The target is dihydroneopterin aldolase from Chitinophagaceae: MLTVSLHGIKIYAKRGMYAQEQKIENRFEIDVDIMVPAIDTNEIPFVDYSIIRKVVAEMFEKPYDIIEHYIRDIHAGLKQQFPGSEKIKIGIRKMNPPMPGQVGYAQIVFEG

The starting design is a 94-residue minibinder: GPEEVVVIVLDEDGDIVLEQTVEPGEEVPDADADVDPDEVIVAVVDDDRSVSQQIVRLQERRDGDLVYRFLFEDRVFAVVLRENGSVASVERLQ

In silico complex, binder last:
Amino acid sequence: MLTVSLHGIKIYAKRGMYAQEQKIENRFEIDVDIMVPAIDTNEIPFVDYSIIRKVVAEMFEKPYDIIEHYIRDIHAGLKQQFPGSEKIKIGIRKMNPPMPGQVGYAQIVFEG
Amino acid sequence: GPEEVVVIVLDEDGDIVLEQTVEPGEEVPDADADVDPDEVIVAVVDDDRSVSQQIVRLQERRDGDLVYRFLFEDRVFAVVLRENGSVASVERLQ
């Protein structure tokens, strides 16, 4: 099993359920892990992690306010680009979400 | 210390009825606001990017002023609204 990761992808976007979030950019941090079969070390497949960054960036151009929609679209886009993958794990952290008190982030993780 | 704080009041439908950017320690000129909020949203920003966003409940009324205390980087600040709901200041308390 070979895992190729791109973690800590930072994207600023005016996305969120509160009205001020359409005027103030929130920071989102995205982690992606792509797991592909590797039978032996002589035939390790190439996984271009620059494609991961591109797919994430393209999906964040969509005007969603719910993180779950970004996860579904990113997963579908990555699965299309890496159809031989066994599993794709995506985590999205919404930093500094508007809540009572100080909260570092809210996170959703999908594995599939 | 934060350079800019955005004070936001939403109505019951979630629409912005007050939005005021304040540099802590500066006095804000009086304005017509006509709000009396139980809560404000306080966003600390850097070039219009959020660094902190907190929902802050009203703690006290002092001579008609409305006081909302929040923490940022382990320091206590107060948003002060006038009786008419306009923002008067954002002050560091501790």

The site has two parts. One includes target Tyr12 and the stretch from Tyr18 to Asn26, where a short helix carrying Gln20 and Lys23 leads into a loop at Ile24 and Glu25. The other is the target loop from Asn96 to Gln102. The binder's first three strands face the helix and its flanks, while its fourth strand reaches both parts. All structures and effects described here are computed predictions, not measurements. Each mutant is built on, and compared with, the best design so far, called the incumbent.

V45I, in the binder's third strand, is predicted to be a large regression from the starting design. Val45 rests against target Ile24, and with isoleucine there the complex cannot be modelled reliably. The extra methyl group may crowd the contact, although there is no dependable structure to confirm this.

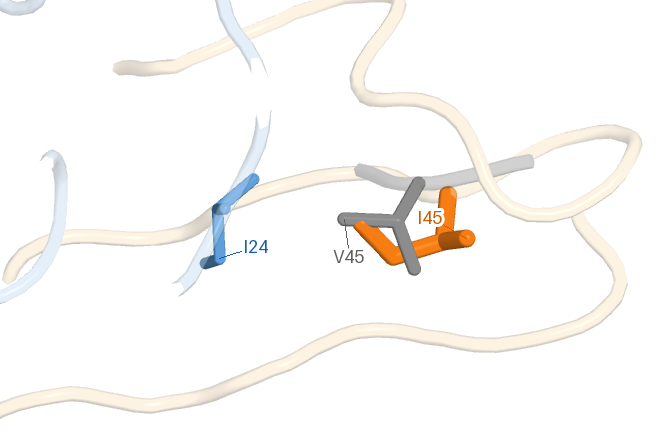
V45I beside target Ile24, with the old side chain in gray, the new one in orange and the target in blue. The close-ups each come from a single predicted structure, whose polar contacts are dashed; a bond that most other predictions lack is treated as absent in the text.

With Q54R, in the fourth strand, predicted affinity falls sharply. Binder Gln54 lies against target Gly101, whereas the arginine mutant finds no convincing placement. A longer, charged side chain may be hard to accommodate against this loop.

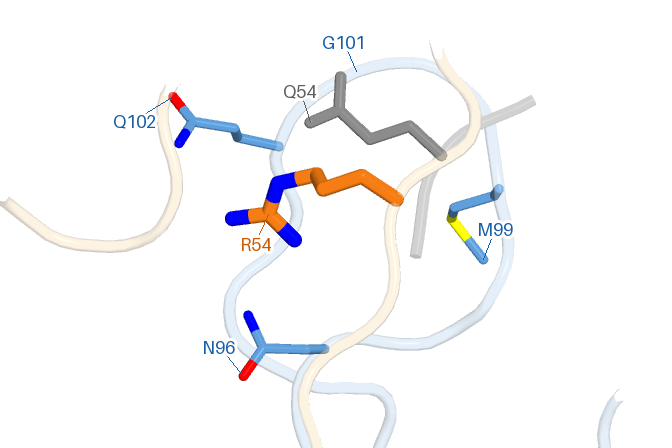
Q54R with target Asn96, Met99, Gly101 and Gln102.

Following L71E, in the sixth strand, the target is expected to be bound better. Leucine and glutamate both only graze target Gln102, but binder Gln54 now packs against that residue and the backbone of binder Glu73 hydrogen-bonds to it. The benefit therefore seems indirect. L71E is carried forward.

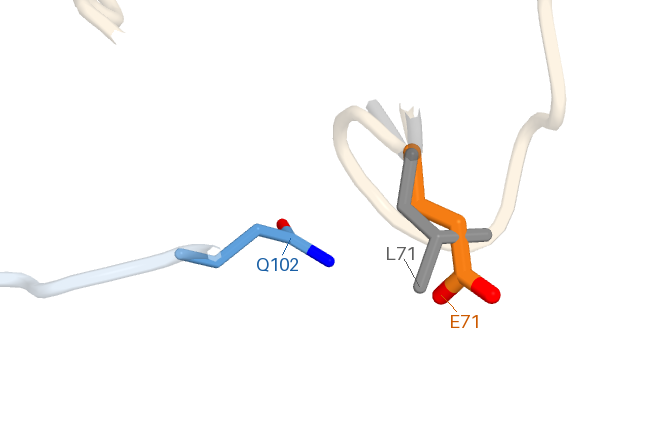
L71E beside target Gln102.

For S50V with Q53S, both in the fourth strand, the prediction is greatly reduced binding. In the incumbent, Ser50 hydrogen-bonds to target Asn26 and the Glu25 backbone, while Gln53 bonds to target Gln20, Asn26 and the Asn96 backbone. The mutant has no reliable bound arrangement. Valine lacks a hydroxyl and serine lacks glutamine's reach, so either could be responsible.

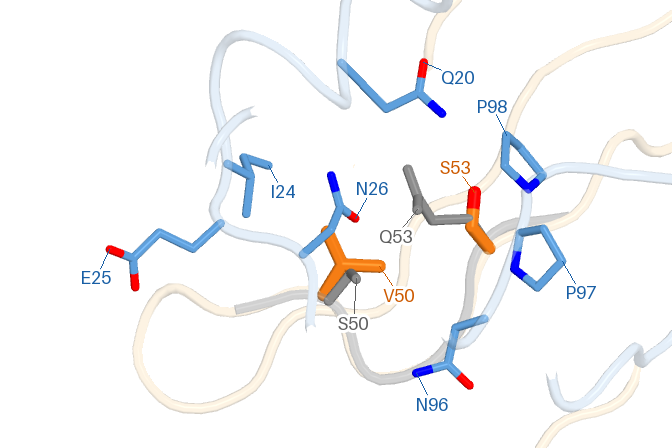
S50V and Q53S among target Gln20, Glu25, Asn26, Asn96 and Pro98.

Q53I alone is modelled as a large regression from the incumbent. Again the binder cannot be placed with confidence. Isoleucine could in principle replace glutamine's packing against target Pro98, but not its side-chain hydrogen bonds, which suggests that an amide bridging the two parts of the site matters.

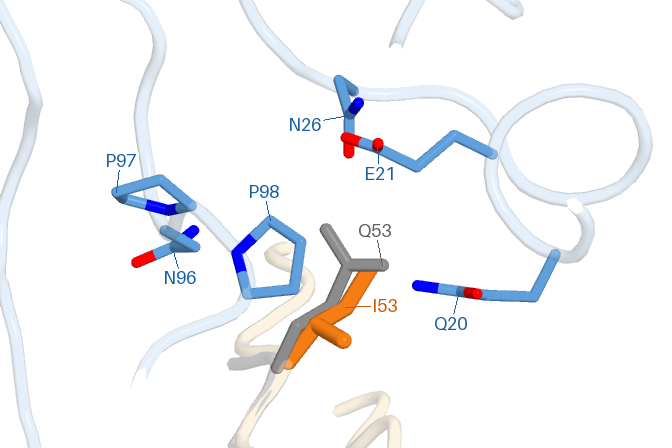
Q53I laid onto the earlier design's pose, near target Gln20, Asn26, Asn96 and Pro98.

With R49H in the fourth strand and F72L in the sixth, computed affinity drops steeply. Histidine keeps arginine's packing against target Tyr12 but trades the salt bridge to target Glu25 for a hydrogen bond. Binder position 72 hardly meets target Gln102 with either side chain. Elsewhere, contacts form with target Asn96, while others with Tyr18, Ile24 and the Glu25 backbone disappear. The missing salt bridge is a plausible cause, but the two substitutions cannot be separated.

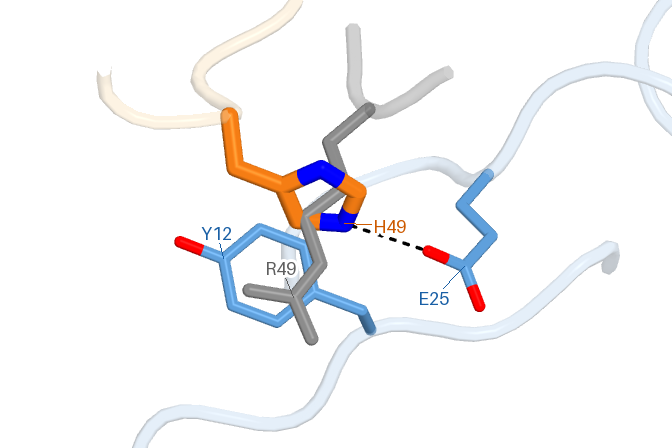
R49H with target Tyr12 and Glu25, the old binder laid onto the new pose.

Following E71A, the target is predicted to be bound far less well. Alanine, like glutamate, only brushes target Gln102. However, binder Ser50 loses its side-chain hydrogen bonds to target Glu25 and Asn26, and binder Gln53 loses its bond to the target Asn96 backbone. The fourth strand may sit differently, for reasons the local contacts do not reveal.

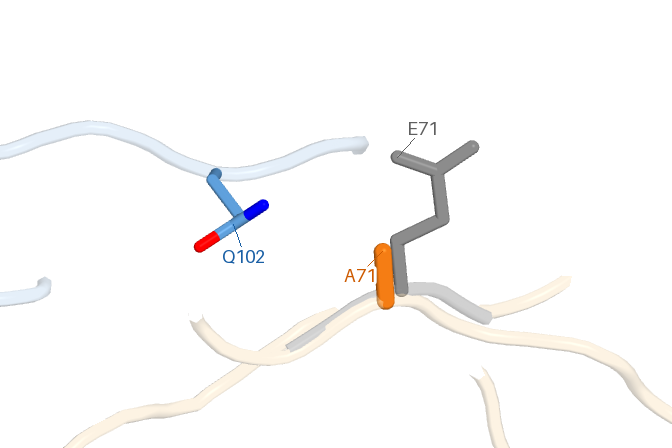
E71A beside target Gln102.

For S50M, the prediction is enhanced binding. Methionine gives up serine's hydroxyl but packs against target Ile24, Asn26 and Asn96, while its backbone keeps a bond to Glu25 and adds one to Asn96. Binder Gln53 also gains packing against Asn96, although binder Val45, Asp48 and Arg49 each lose a contact. A long, flexible side chain spanning both parts of the site apparently outweighs these losses. S50M joins the incumbent.

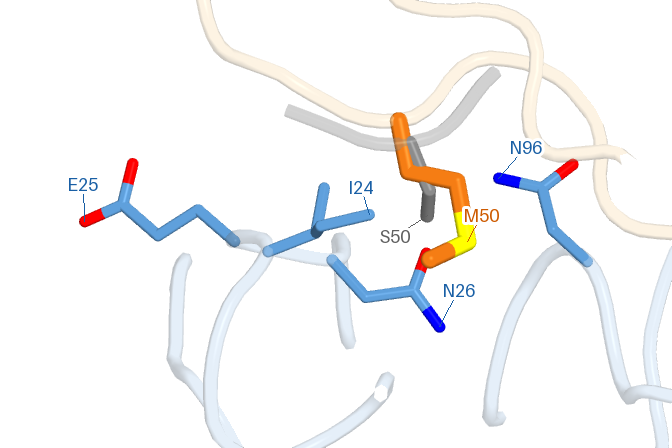
S50M among target Ile24, Glu25, Asn26 and Asn96.

I16K, in a binder loop, is a predicted regression. Isoleucine covers Ala19, Gln20 and Lys23 of the target helix, whereas lysine loses that packing and brings a positive charge close to Lys23. Binder Val45 regains its contact with target Ile24, but binder Val6 and Ile41 lose packing. Repulsion and poorer helix coverage probably both contribute.

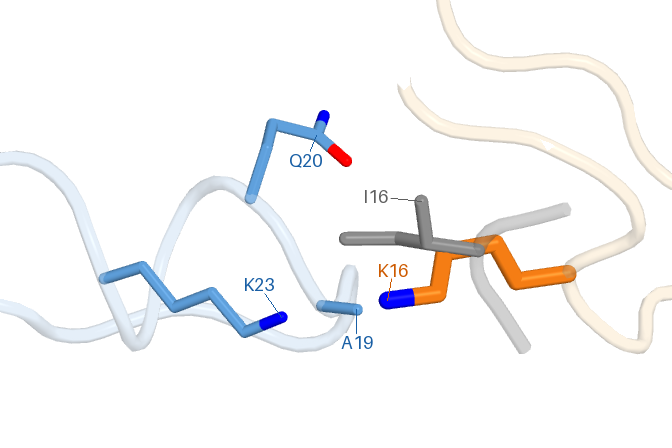
I16K facing target Ala19, Gln20 and Lys23.

With I8F in the first strand and D48H in a loop, modelled affinity increases. Binder Ile8 contacts only target Gln20, while the larger phenylalanine also reaches Lys23 and Ile24. Binder Asp48 is marginally in touch with target Glu25, and histidine has no lasting partner. Target Tyr18 exchanges binder Leu10 for Ile55, and binder Met50 loses its backbone bond to Glu25. The ring's broader packing is a reasonable explanation, but neither substitution is tested alone. Both are kept.

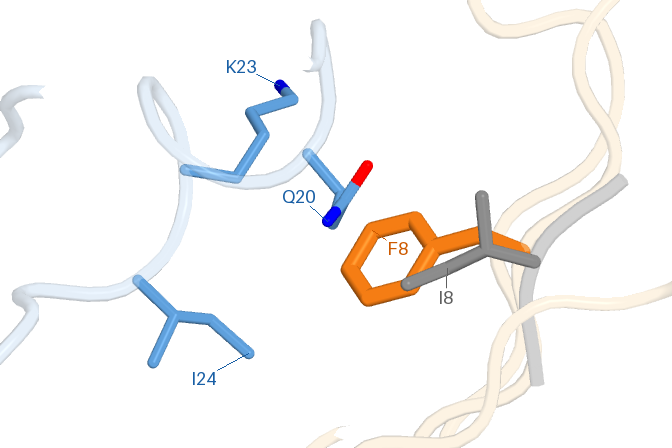
I8F against target Gln20, Lys23 and Ile24.

Following E19R, in the second strand, the target is expected to be bound less well. Binder Glu19 forms a salt bridge with target Lys23, which arginine scarcely contacts. As with I16K, positive charge seems unwelcome near this lysine.

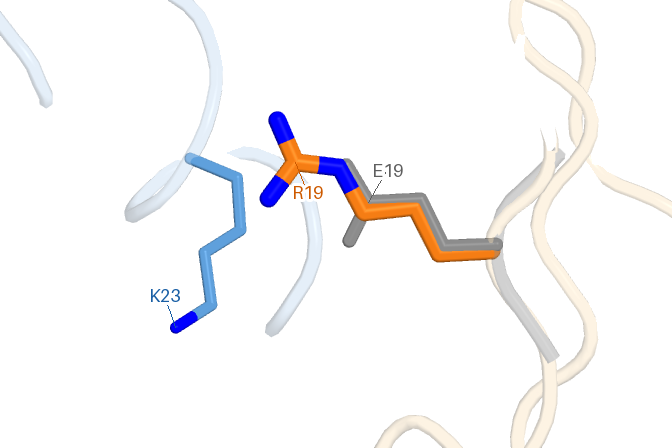
E19R beside target Lys23.

For A43V, in the third strand, the prediction is stronger binding. Alanine hardly reaches target Ile24, but valine packs against it, presumably filling a small hydrophobic gap. Binder Val45 also returns to Ile24 and binder Met50 recovers its backbone bond to target Glu25, though binder Ile16 leaves target Gln20. A43V is carried forward.

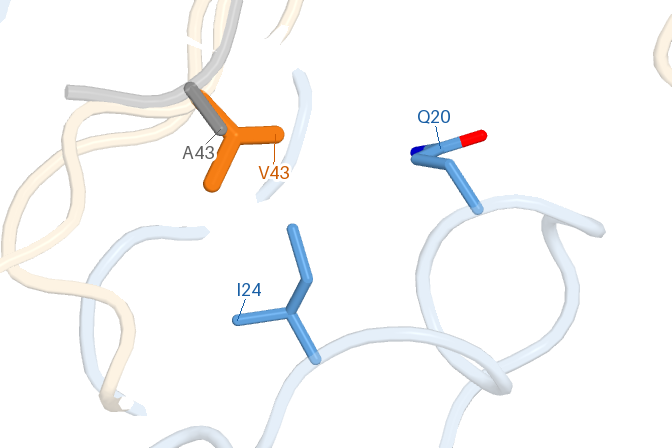
A43V with target Gln20 and Ile24.

Q54E is computed to be a large regression. Glutamate still lies against target Gly101. Binder Ile55 gains contact with target Pro100, and the backbone bond to target Gln102 passes from binder Glu73 to Glu71. These modest shifts do not explain so large an effect. Since arginine also fares badly, position 54 may need an uncharged side chain.

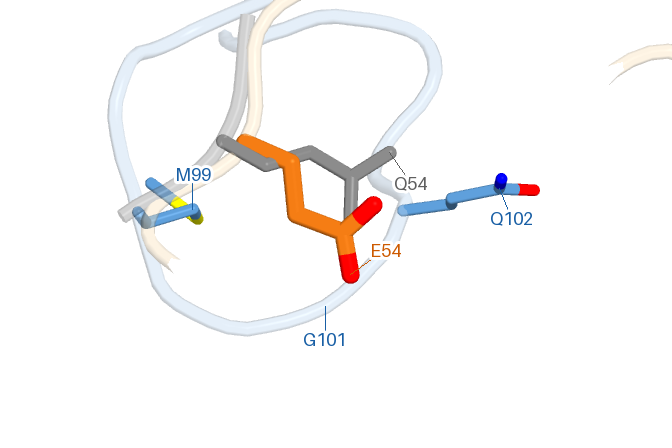
Q54E with target Met99, Gly101 and Gln102.

With E71A, now made in the current incumbent, predicted affinity is about unchanged. Contact with target Gln102 stays marginal, and this time no hydrogen bonds are lost. The earlier penalty may have depended on the side-chain bonds of binder Ser50, since replaced: a substitution's effect can depend on its background. The incumbent keeps Glu71.

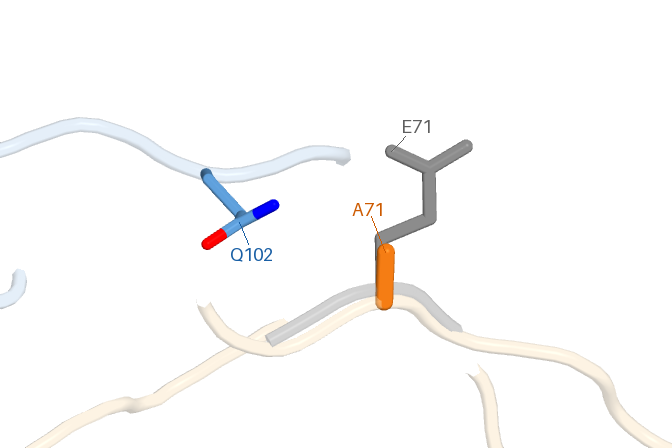
E71A and the neighbouring target Gln102.

Following I55L, in the fourth strand, the target is expected to be bound about as well as before. Leucine preserves the packing against target Pro98 and Met99 and the backbone bond to Met99, and adds contact with Pro100. Either hydrophobic isomer seems to serve, and Ile55 stays.

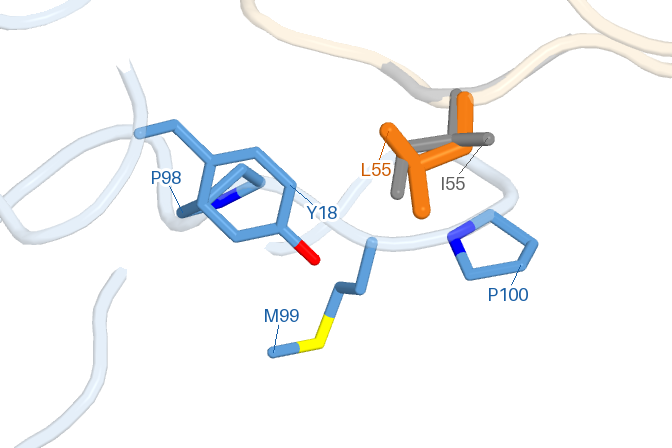
I55L among target Tyr18, Pro98, Met99 and Pro100.

For L10H in the first strand with E73Q in a loop, the prediction is essentially no effect on binding. Histidine keeps leucine's packing against target Tyr18 and adds a hydrogen bond to target Gln20, which binder Ile16 also touches again. Binder position 73 bonds to target Gln102 through its backbone with either side chain. The new hydrogen bond may only repay the cost of removing water from polar groups. Neither substitution is kept.

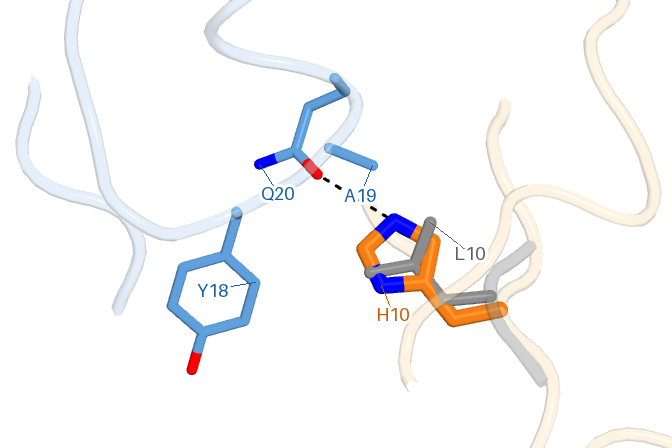
L10H with target Tyr18, Ala19 and Gln20.

The best design carries I8F, A43V, D48H, S50M and L71E. Its interface is modelled with confidence, and it is predicted to bind far better than the starting design.

Its sequence is: GPEEVVVFVLDEDGDIVLEQTVEPGEEVPDADADVDPDEVIVVVVDDHRMVSQQIVRLQERRDGDLVYRFEFEDRVFAVVLRENGSVASVERLQ

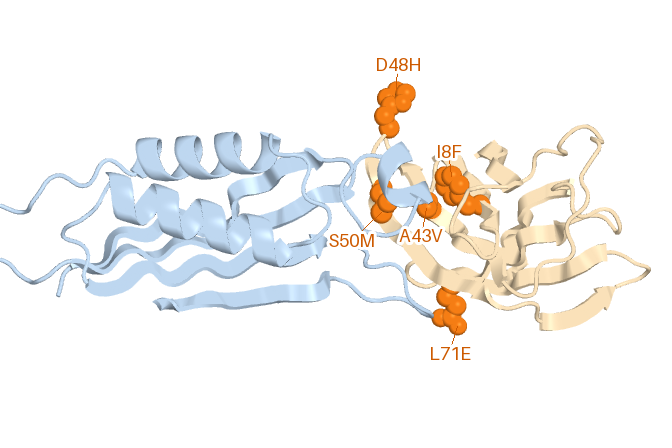
The final complex, with the target in pale blue, the binder in pale orange and the side chains that differ from the start as orange spheres.

Against this target, the predictions favor hydrophobic coverage of Ile24 and the adjoining helix, supplied by binder Val6, Phe8, Ile16, Ile41, Val43 and Val45. Added bulk must be well placed: valine improves on alanine at position 43, but isoleucine is strongly disfavored at 45. In the binder's fourth strand, they favor a long nonpolar Met50 and a hydrogen-bonding Gln53 to link the two parts of the site, a neutral Gln54 against target Gly101, and isoleucine or leucine at 55 against target Pro98 and Met99.

They also favor complementary charges, with binder Glu19 opposite target Lys23 and, less certainly, binder Arg49 opposite target Glu25. Glutamate at binder position 71 helps early but can later give way to alanine. The changes to avoid are positive charge near target Lys23, charge of either sign at binder position 54, and loss of the amide at binder position 53.